# Mutating a nanobody against an LPS-assembly lipoprotein

The target is an LPS-assembly lipoprotein from Rhodospirillales. The binding site consists mostly of β-strands, with neighboring loops and helices.

Target sequence: MPRTPSTPLASGLHRLAAAWVLGAALALGGCGFQPMYGSHSTSAEAENLLGSVAIGPIGKDRTAQILRNDLIDKISAGRSAQNPRFRLDVQLETIELGGLIQTDSSITRYTVTMRGKISLVDLGSGQMVMNELARATTAYNVPQSEYGAIAAQQDAYRRASGQLADEIRSRIASYLETRPRN

Starting nanobody: EVQLVESGGGLVQPGRSLTLSCAASGFSIEDQVLGWYRQAPGKQRELVAAIEEGITDYADSVKGRFTISRDNAKNSIYLQMNSLRPEDTALYYCAIWVTGRGILRIDDPPSYWGQGTQVTVSS

Backbone model:
């Protein structure tokens, strides 16, 4: 069985091919898209600490109950088996602008703002570590029917509550990821 | 003992501008809902502008011509009135809705009113 002898020229071609593969791998590995979302290990630590946040009472009216349920769903899922490390307190105000000013001219549009004055207390130290005003704004148009108007308003309130809860969660998560340590 | 004191009213020709001011004392305007009402002769008082933080709403009759603003450091509320018309002639009041728990709508009565400042637009 004859064997063909190797030539030195073939080794140069392999080096060029290896250089192209290494260059492509470095270019692909140089993508920086991970820092924009944070690391999964940081997110996992923040998720565990979010589960240690107890949600205080907000109020007895429907809007306050909706917000408290949204906050429990988005922040405190699974916390029932844990000693809380933080307490979140929210003072809720709902403000509607529009409608009254424009009732005679056209389709009436309302802007709904939910404001939450939030306090986050570290239960270990007793210190307030966040004291901020969070807000969410939605809008609805008043349809011709009374039932449609009530439904549109209730939908806007539900959407504003979900958005406010997302904003509050985001601020707490940001604090938990950046808080001073040792 | 909250006091609201309006100023800046007067007699002006159509097409001109005025700036109304409202100085609040005994109470911080920060975090509150603020507005301007007007009452023309023989008419009911009407809300013409309202502001909550950066969110504003205007009556259709003044939209694009009037601008409400606030200065928390001076505890003051402003109404810039441009392209004034004879139908803008009225007594202008600033108003505050004190925020708290629950739902606040600007069709609720305000918590505080000023004494008003007269704006007269005539040729």

The site includes target residues Leu92 to Ile101, strand residues such as Arg115 and Arg135, and the helical Thr63 and Tyr157. Numbering runs sequentially along each chain, without an antibody scheme, and every mutation is in the binder. The structures and binding effects described here may be plausible, but all are computed rather than measured.

## Ala59 to Val

Q: What does a larger side chain do at this CDR2 position?

A: Valine is predicted to be tolerated. Alanine grazes target Ile101 and valine grazes target Leu100, so neither seems to bury much surface. The starting nanobody remains the working design.

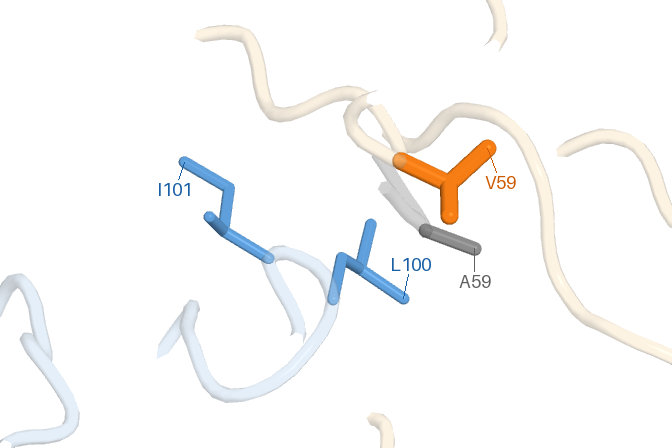
Ala59 to Val near target Leu100 and Ile101, with the old side chain gray, the new one orange and target residues blue. Only one of the repeated predictions is pictured each time, with dashes for its possible hydrogen bonds; only those that persist from model to model count as bonds in the text.

## Ile55 to Leu and Gly100 to Tyr

Q: How does leucine in CDR2 fare alongside tyrosine in CDR3?

A: The calculation disfavors this mutant. Ile55 rests against target Leu97 and Thr137, and the Gly100 backbone hydrogen-bonds to target Glu93. The mutant cannot be placed reliably, so its contacts cannot explain the decline.

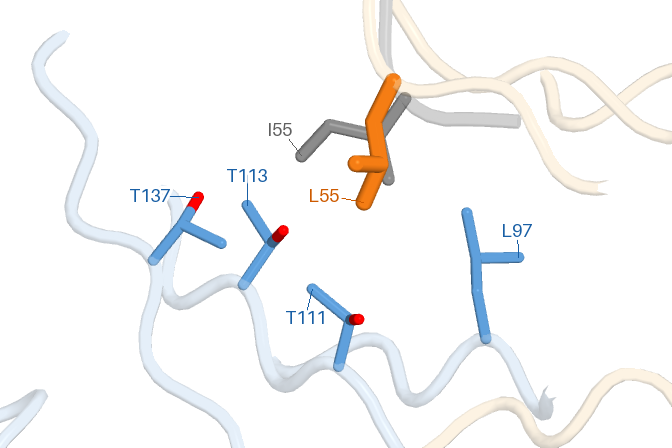
Ile55 to Leu, with target Leu97, Thr111 and Thr137.

## Ile55 to Gln and Gly102 to Lys

Q: What happens with polar side chains at these positions?

A: The pair is expected to reduce affinity. Glutamine may suit target Leu97 less than isoleucine does, or lysine may disturb Gly102's backbone pairing with target Thr94. Without a dependable model of the complex, both ideas remain conjecture.

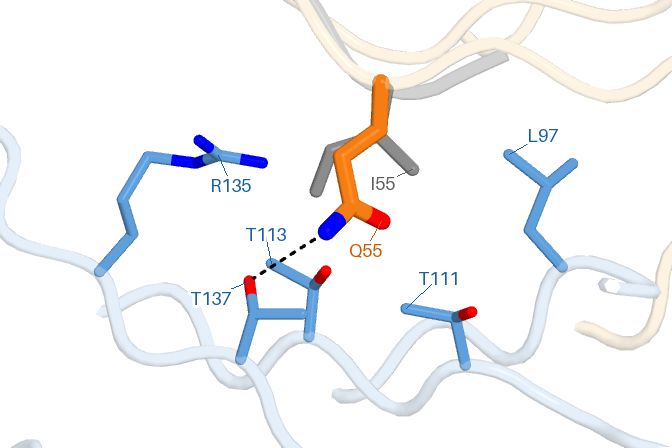
Ile55 to Gln, with target Leu97, Arg135 and Thr137.

## Asp57 to Val

Q: What follows from trading a CDR2 charge for a nonpolar branch?

A: The mutation is predicted to be advantageous. Aspartate hydrogen-bonds to the backbone of target Gly98. Valine gives up that bond but stays against Gly98 and adds target Leu97, suggesting that hydrophobic packing is worth more here. Val57 enters the working design.

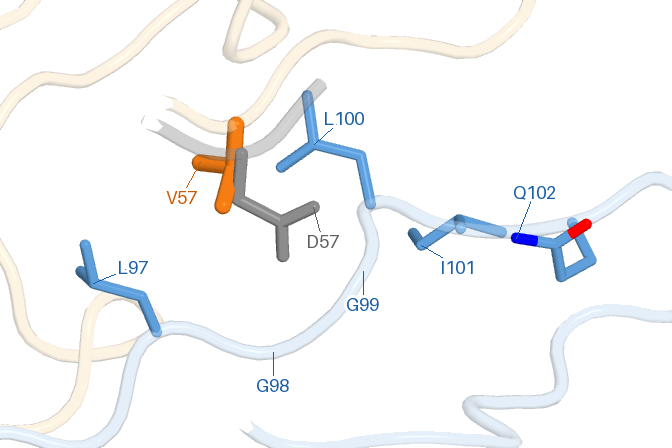
Asp57 to Val, with target Leu97, Gly98 and Ile101.

## Ile55 to Met

Q: How does flexible methionine compare with branched isoleucine?

A: Affinity is expected to stay about level. Methionine keeps target Thr111 and Thr137 but loses Leu97, which binder Val57 also covers, perhaps cushioning the loss. Ile55 stays.

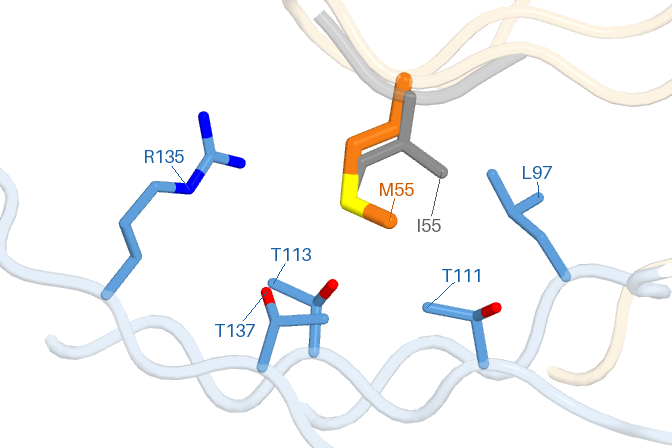
Ile55 to Met, with target Leu97, Thr111 and Thr137.

## Thr99 to Glu

Q: What does an acid do at this CDR3 position?

A: It is predicted to be damaging. Threonine lies against target Glu93 and hydrogen-bonds to target Arg115, whereas glutamate only brushes Glu93. Repulsion between the acids and the lost bond probably outweigh contacts gained elsewhere.

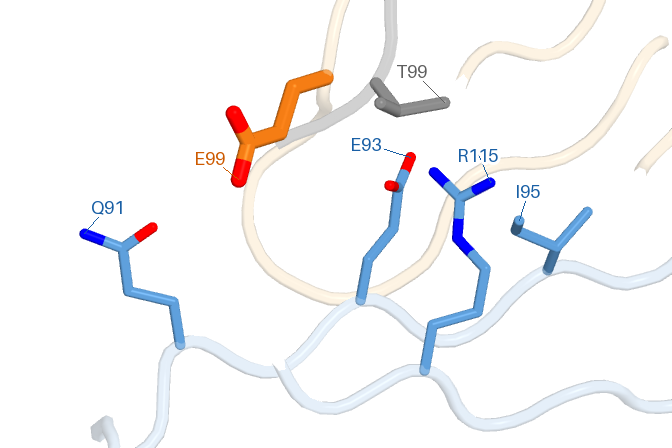
Thr99 to Glu, with target Glu93, Ile95 and Arg115.

## Glu52 to Asp and Gly102 to Tyr

Q: What if a CDR2 acid shortens while CDR3 gains a ring?

A: This mutant is disfavored by the calculation. Glu52 touches target Ile95 and forms salt bridges with Arg115 and Arg135; aspartate keeps only the Arg115 bridge. Tyr102 loses glycine's backbone hydrogen bond with target Thr94. Either loss could be responsible.

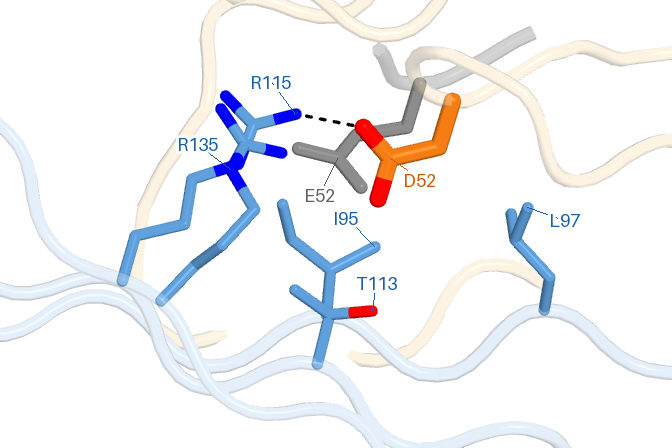
Glu52 to Asp, with target Ile95, Arg115 and Arg135.

## Asp31 to Gly and Ser111 to Asp

Q: What comes of removing an acid from CDR1 and adding one to CDR3?

A: Together they are expected to enhance affinity. Position 31 keeps its backbone hydrogen bond to target Arg115, and position 111 makes no lasting contact either way. The benefit may be indirect: binder Glu53 gains a salt bridge with target Arg135, and binder Ile103 reaches target Asp61 and Thr63. Both mutations are carried forward, their separate effects unknown.

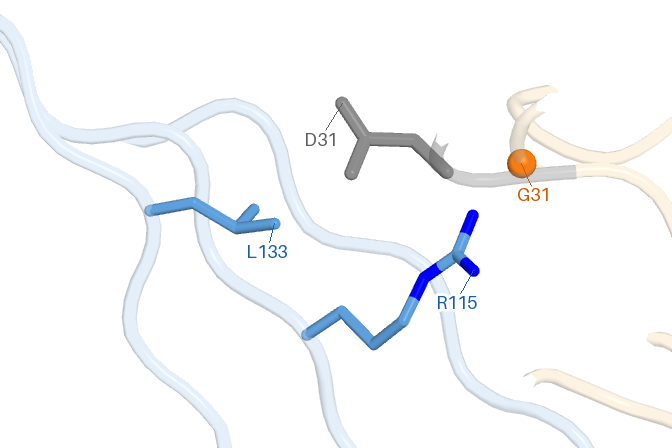
Asp31 to Gly, with target Arg115 and Leu133.

## Gly54 to Glu

Q: Does another acid in CDR2 matter?

A: The calculation finds little difference. Neither residue engages the target steadily, although the mutant loses binder Glu53's bridge to target Arg135 and binder Ile103's contact with target Tyr157. Gly54 stays.

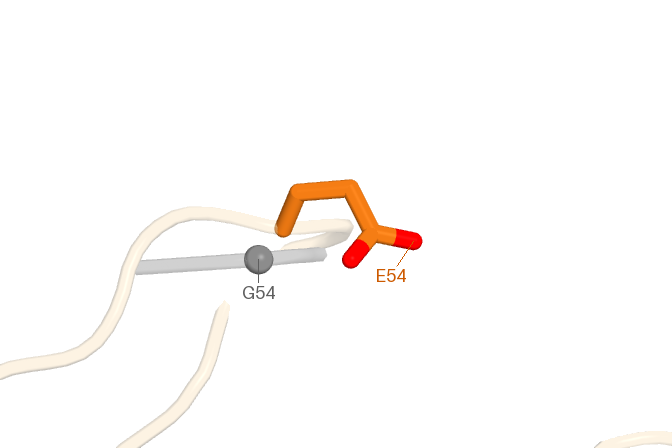
Gly54 to Glu, with no target residue near enough to draw.

## Gly31 to Asp and Val57 to Asp

Q: What happens when both starting aspartates return?

A: Their return is predicted to be damaging. Position 31 keeps its backbone bond. Asp57 regains its bond to target Gly98 and meets Leu100, but gives up valine's packing against target Leu97, Gly98 and Ile101. Binder Ile103 also loses contacts. This fits the earlier preference for Val57, though Asp31 may contribute.

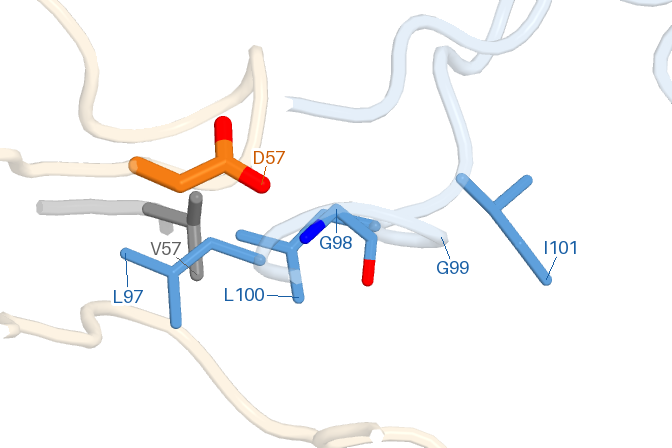
Val57 to Asp, with target Leu97, Gly98, Leu100 and Ile101.

## Thr99 to Val

Q: What is the effect of swapping a hydroxyl for a methyl?

A: Valine is favored by the calculation. In the working design, threonine hydrogen-bonds to target Glu93 and Arg115. Valine, similar in shape, instead nestles against Glu93 and Ile95, and probably costs less to remove from water. Val99 is adopted.

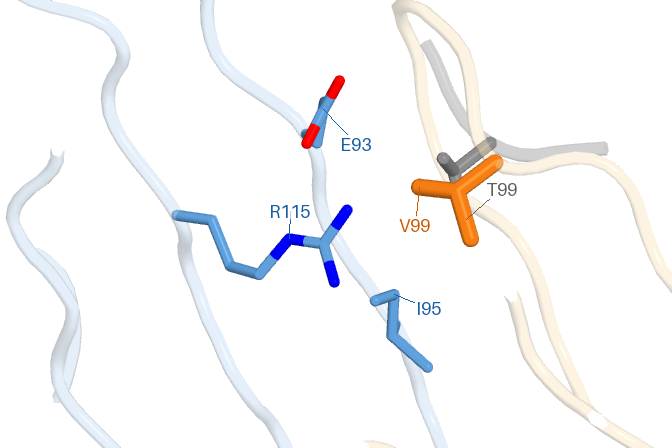
Thr99 to Val, with target Glu93, Ile95 and Arg115.

## Gly54 to Glu, with Val99 present

Q: How does this mutation fare in the updated working design?

A: It is predicted to be tolerated, without clear gain. Unlike glycine, Glu54 forms a salt bridge with target Arg135, but binder Glu53 stops packing against that arginine. One contact may simply replace another, and Gly54 stays.

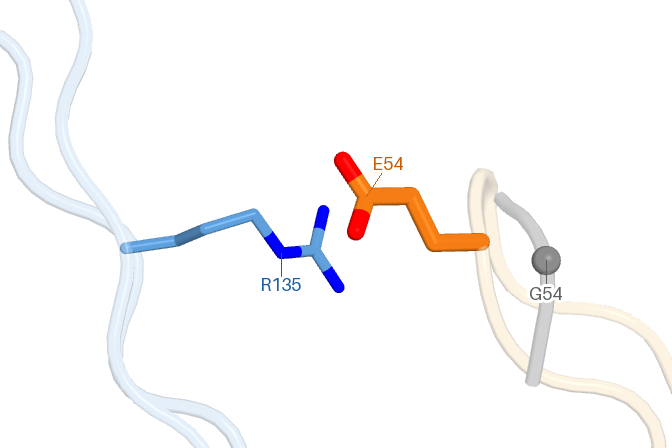
Gly54 to Glu, with target Arg135.

## Asp107 to Thr

Q: What does removing this CDR3 charge do?

A: Predicted affinity hardly moves. Aspartate hydrogen-bonds to target Tyr110, while threonine finds no steady partner, suggesting that the bond adds little. The mutation is set aside.

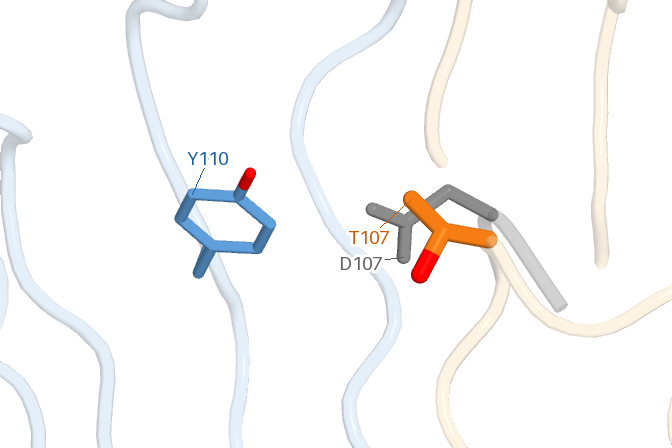
Asp107 to Thr, with target Tyr110.

## Arg101 to Met

Q: What if a long CDR3 side chain becomes neutral?

A: The calculation rates the two about equally. Both lean on target Gln91, so the positive charge appears dispensable. The working design is unchanged.

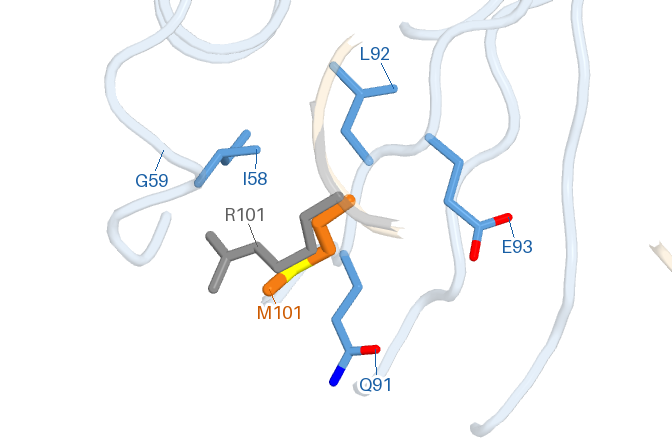
Arg101 to Met, with target Gln91, Leu92 and Glu93.

## Val33 to Thr

Q: How does a methyl-to-hydroxyl swap play out in CDR1?

A: It is expected to reduce affinity sharply. Valine sits against target Ile95, and the mutant yields no trustworthy bound arrangement. Since the shapes are similar, the likely cost is a polar group pressed against a hydrophobic surface.

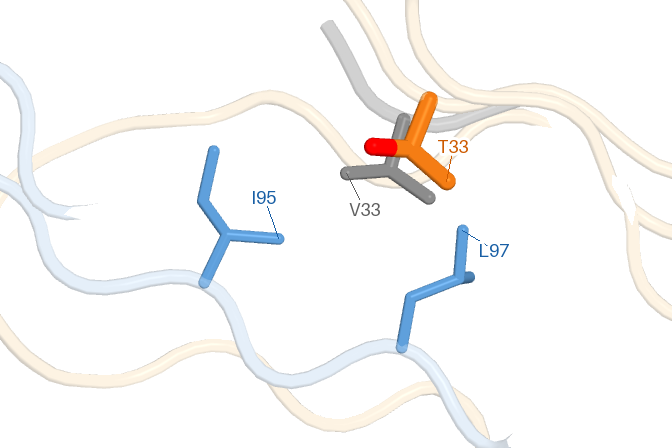
Val33 to Thr, with target Ile95 and Leu97.

## Glu52 to Phe and Arg101 to Pro

Q: What results from an aromatic ring in CDR2 and proline in CDR3?

A: The pair is predicted to be tolerated. Phe52 trades glutamate's salt bridges for broader packing across target Ile95, Leu97, Thr113 and Arg115, while binder Glu53 bridges to target Arg115 and Arg135, possibly compensating. Proline keeps the contact with target Gln91. With no clear gain, the pair is not adopted.

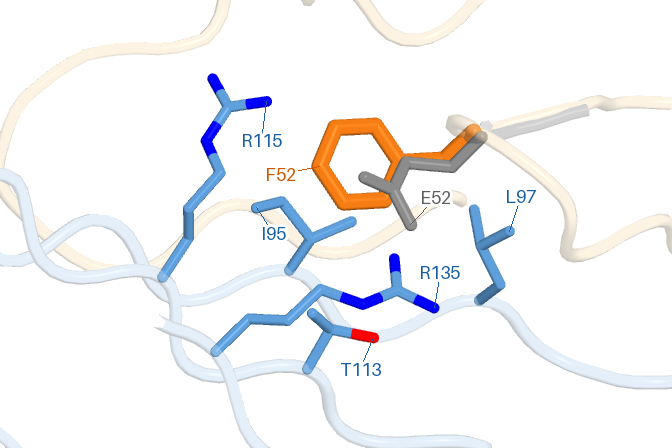
Glu52 to Phe, with target Ile95, Leu97, Thr113 and Arg115.

## Gly31 to Asp and Val99 to Gln

Q: How does the CDR1 aspartate combine with an amide at position 99?

A: The calculation strongly disfavors this mutant. Asp31 retains the backbone bond to target Arg115, and Gln99 still touches target Glu93 and Ile95, so local contacts do not explain the large drop. Binder Ile103 loses target Tyr157, and a long polar group may suit Ile95 poorly, but neither mutation is isolated.

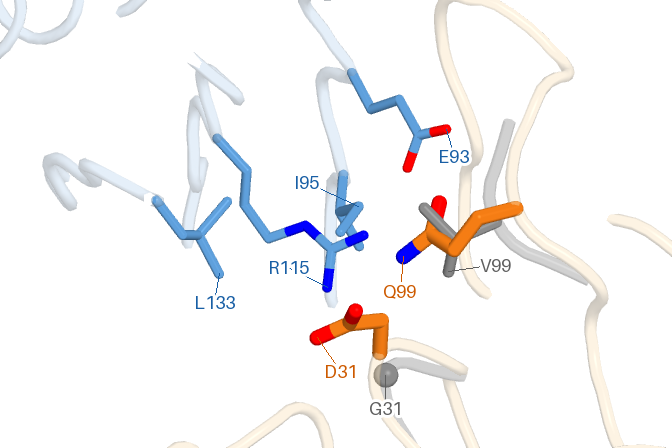
Val99 to Gln and Gly31 to Asp, with target Glu93, Ile95 and Arg115.

## Arg101 to Pro and Asp107 to Thr

Q: What do these CDR3 mutations do together?

A: They are predicted to be advantageous. Proline gives up arginine's contact with target Gln91 and only skims Leu92 and Glu93. Thr107 exchanges the bond to target Tyr110 for packing against target Gly99. Proline may stiffen the loop usefully, but Thr107 alone and Pro101 with Phe52 are both neutral, so the gain may need the combination. Both are kept.

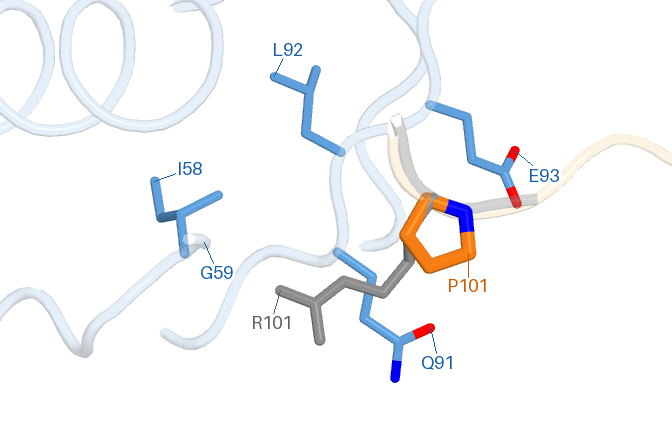
Arg101 to Pro, with target Gln91, Leu92 and Glu93.

## The resulting design

This last mutant ranks best overall, and the calculation favors it far above the start. It carries Asp31 to Gly, Asp57 to Val, Thr99 to Val, Arg101 to Pro, Asp107 to Thr and Ser111 to Asp.

Final sequence: EVQLVESGGGLVQPGRSLTLSCAASGFSIEGQVLGWYRQAPGKQRELVAAIEEGITVYADSVKGRFTISRDNAKNSIYLQMNSLRPEDTALYYCAIWVVGPGILRITDPPDYWGQGTQVTVSS

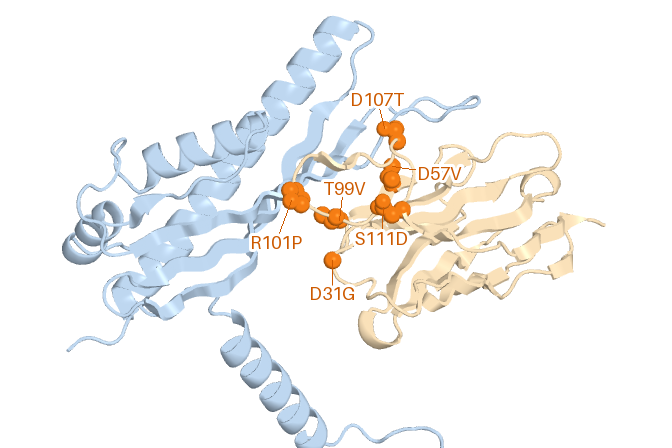
The final complex, with the target pale blue, the binder pale orange and side chains that differ from the start as orange spheres.

## What this target wants

The predictions favor a CDR3 that pairs with the target's strand: the backbones of binder Gly102, Leu104 and Ile106 hydrogen-bond along target Thr94 and Glu96, while binder Ile103 reaches target Thr63 and Tyr157.

They also favor compact nonpolar side chains over that strand, with binder Val33 and Val99 on target Ile95, and binder Ile55 and Val57 on target Leu97. Complementary charges flank this patch: binder Glu52 and Glu53 face target Arg115 and Arg135, and binder Arg105 meets target Glu96. In the binder, Gly31 with Asp111 and Pro101 with Thr107 are favored as pairs.

The binder residues they most clearly discourage are threonine at 33, aspartate at 57 and glutamate at 99. Bulky replacements for Gly100 or Gly102, a shorter acid at 52 and glutamine at 55 or 99 also look risky, though that evidence comes only from double mutants.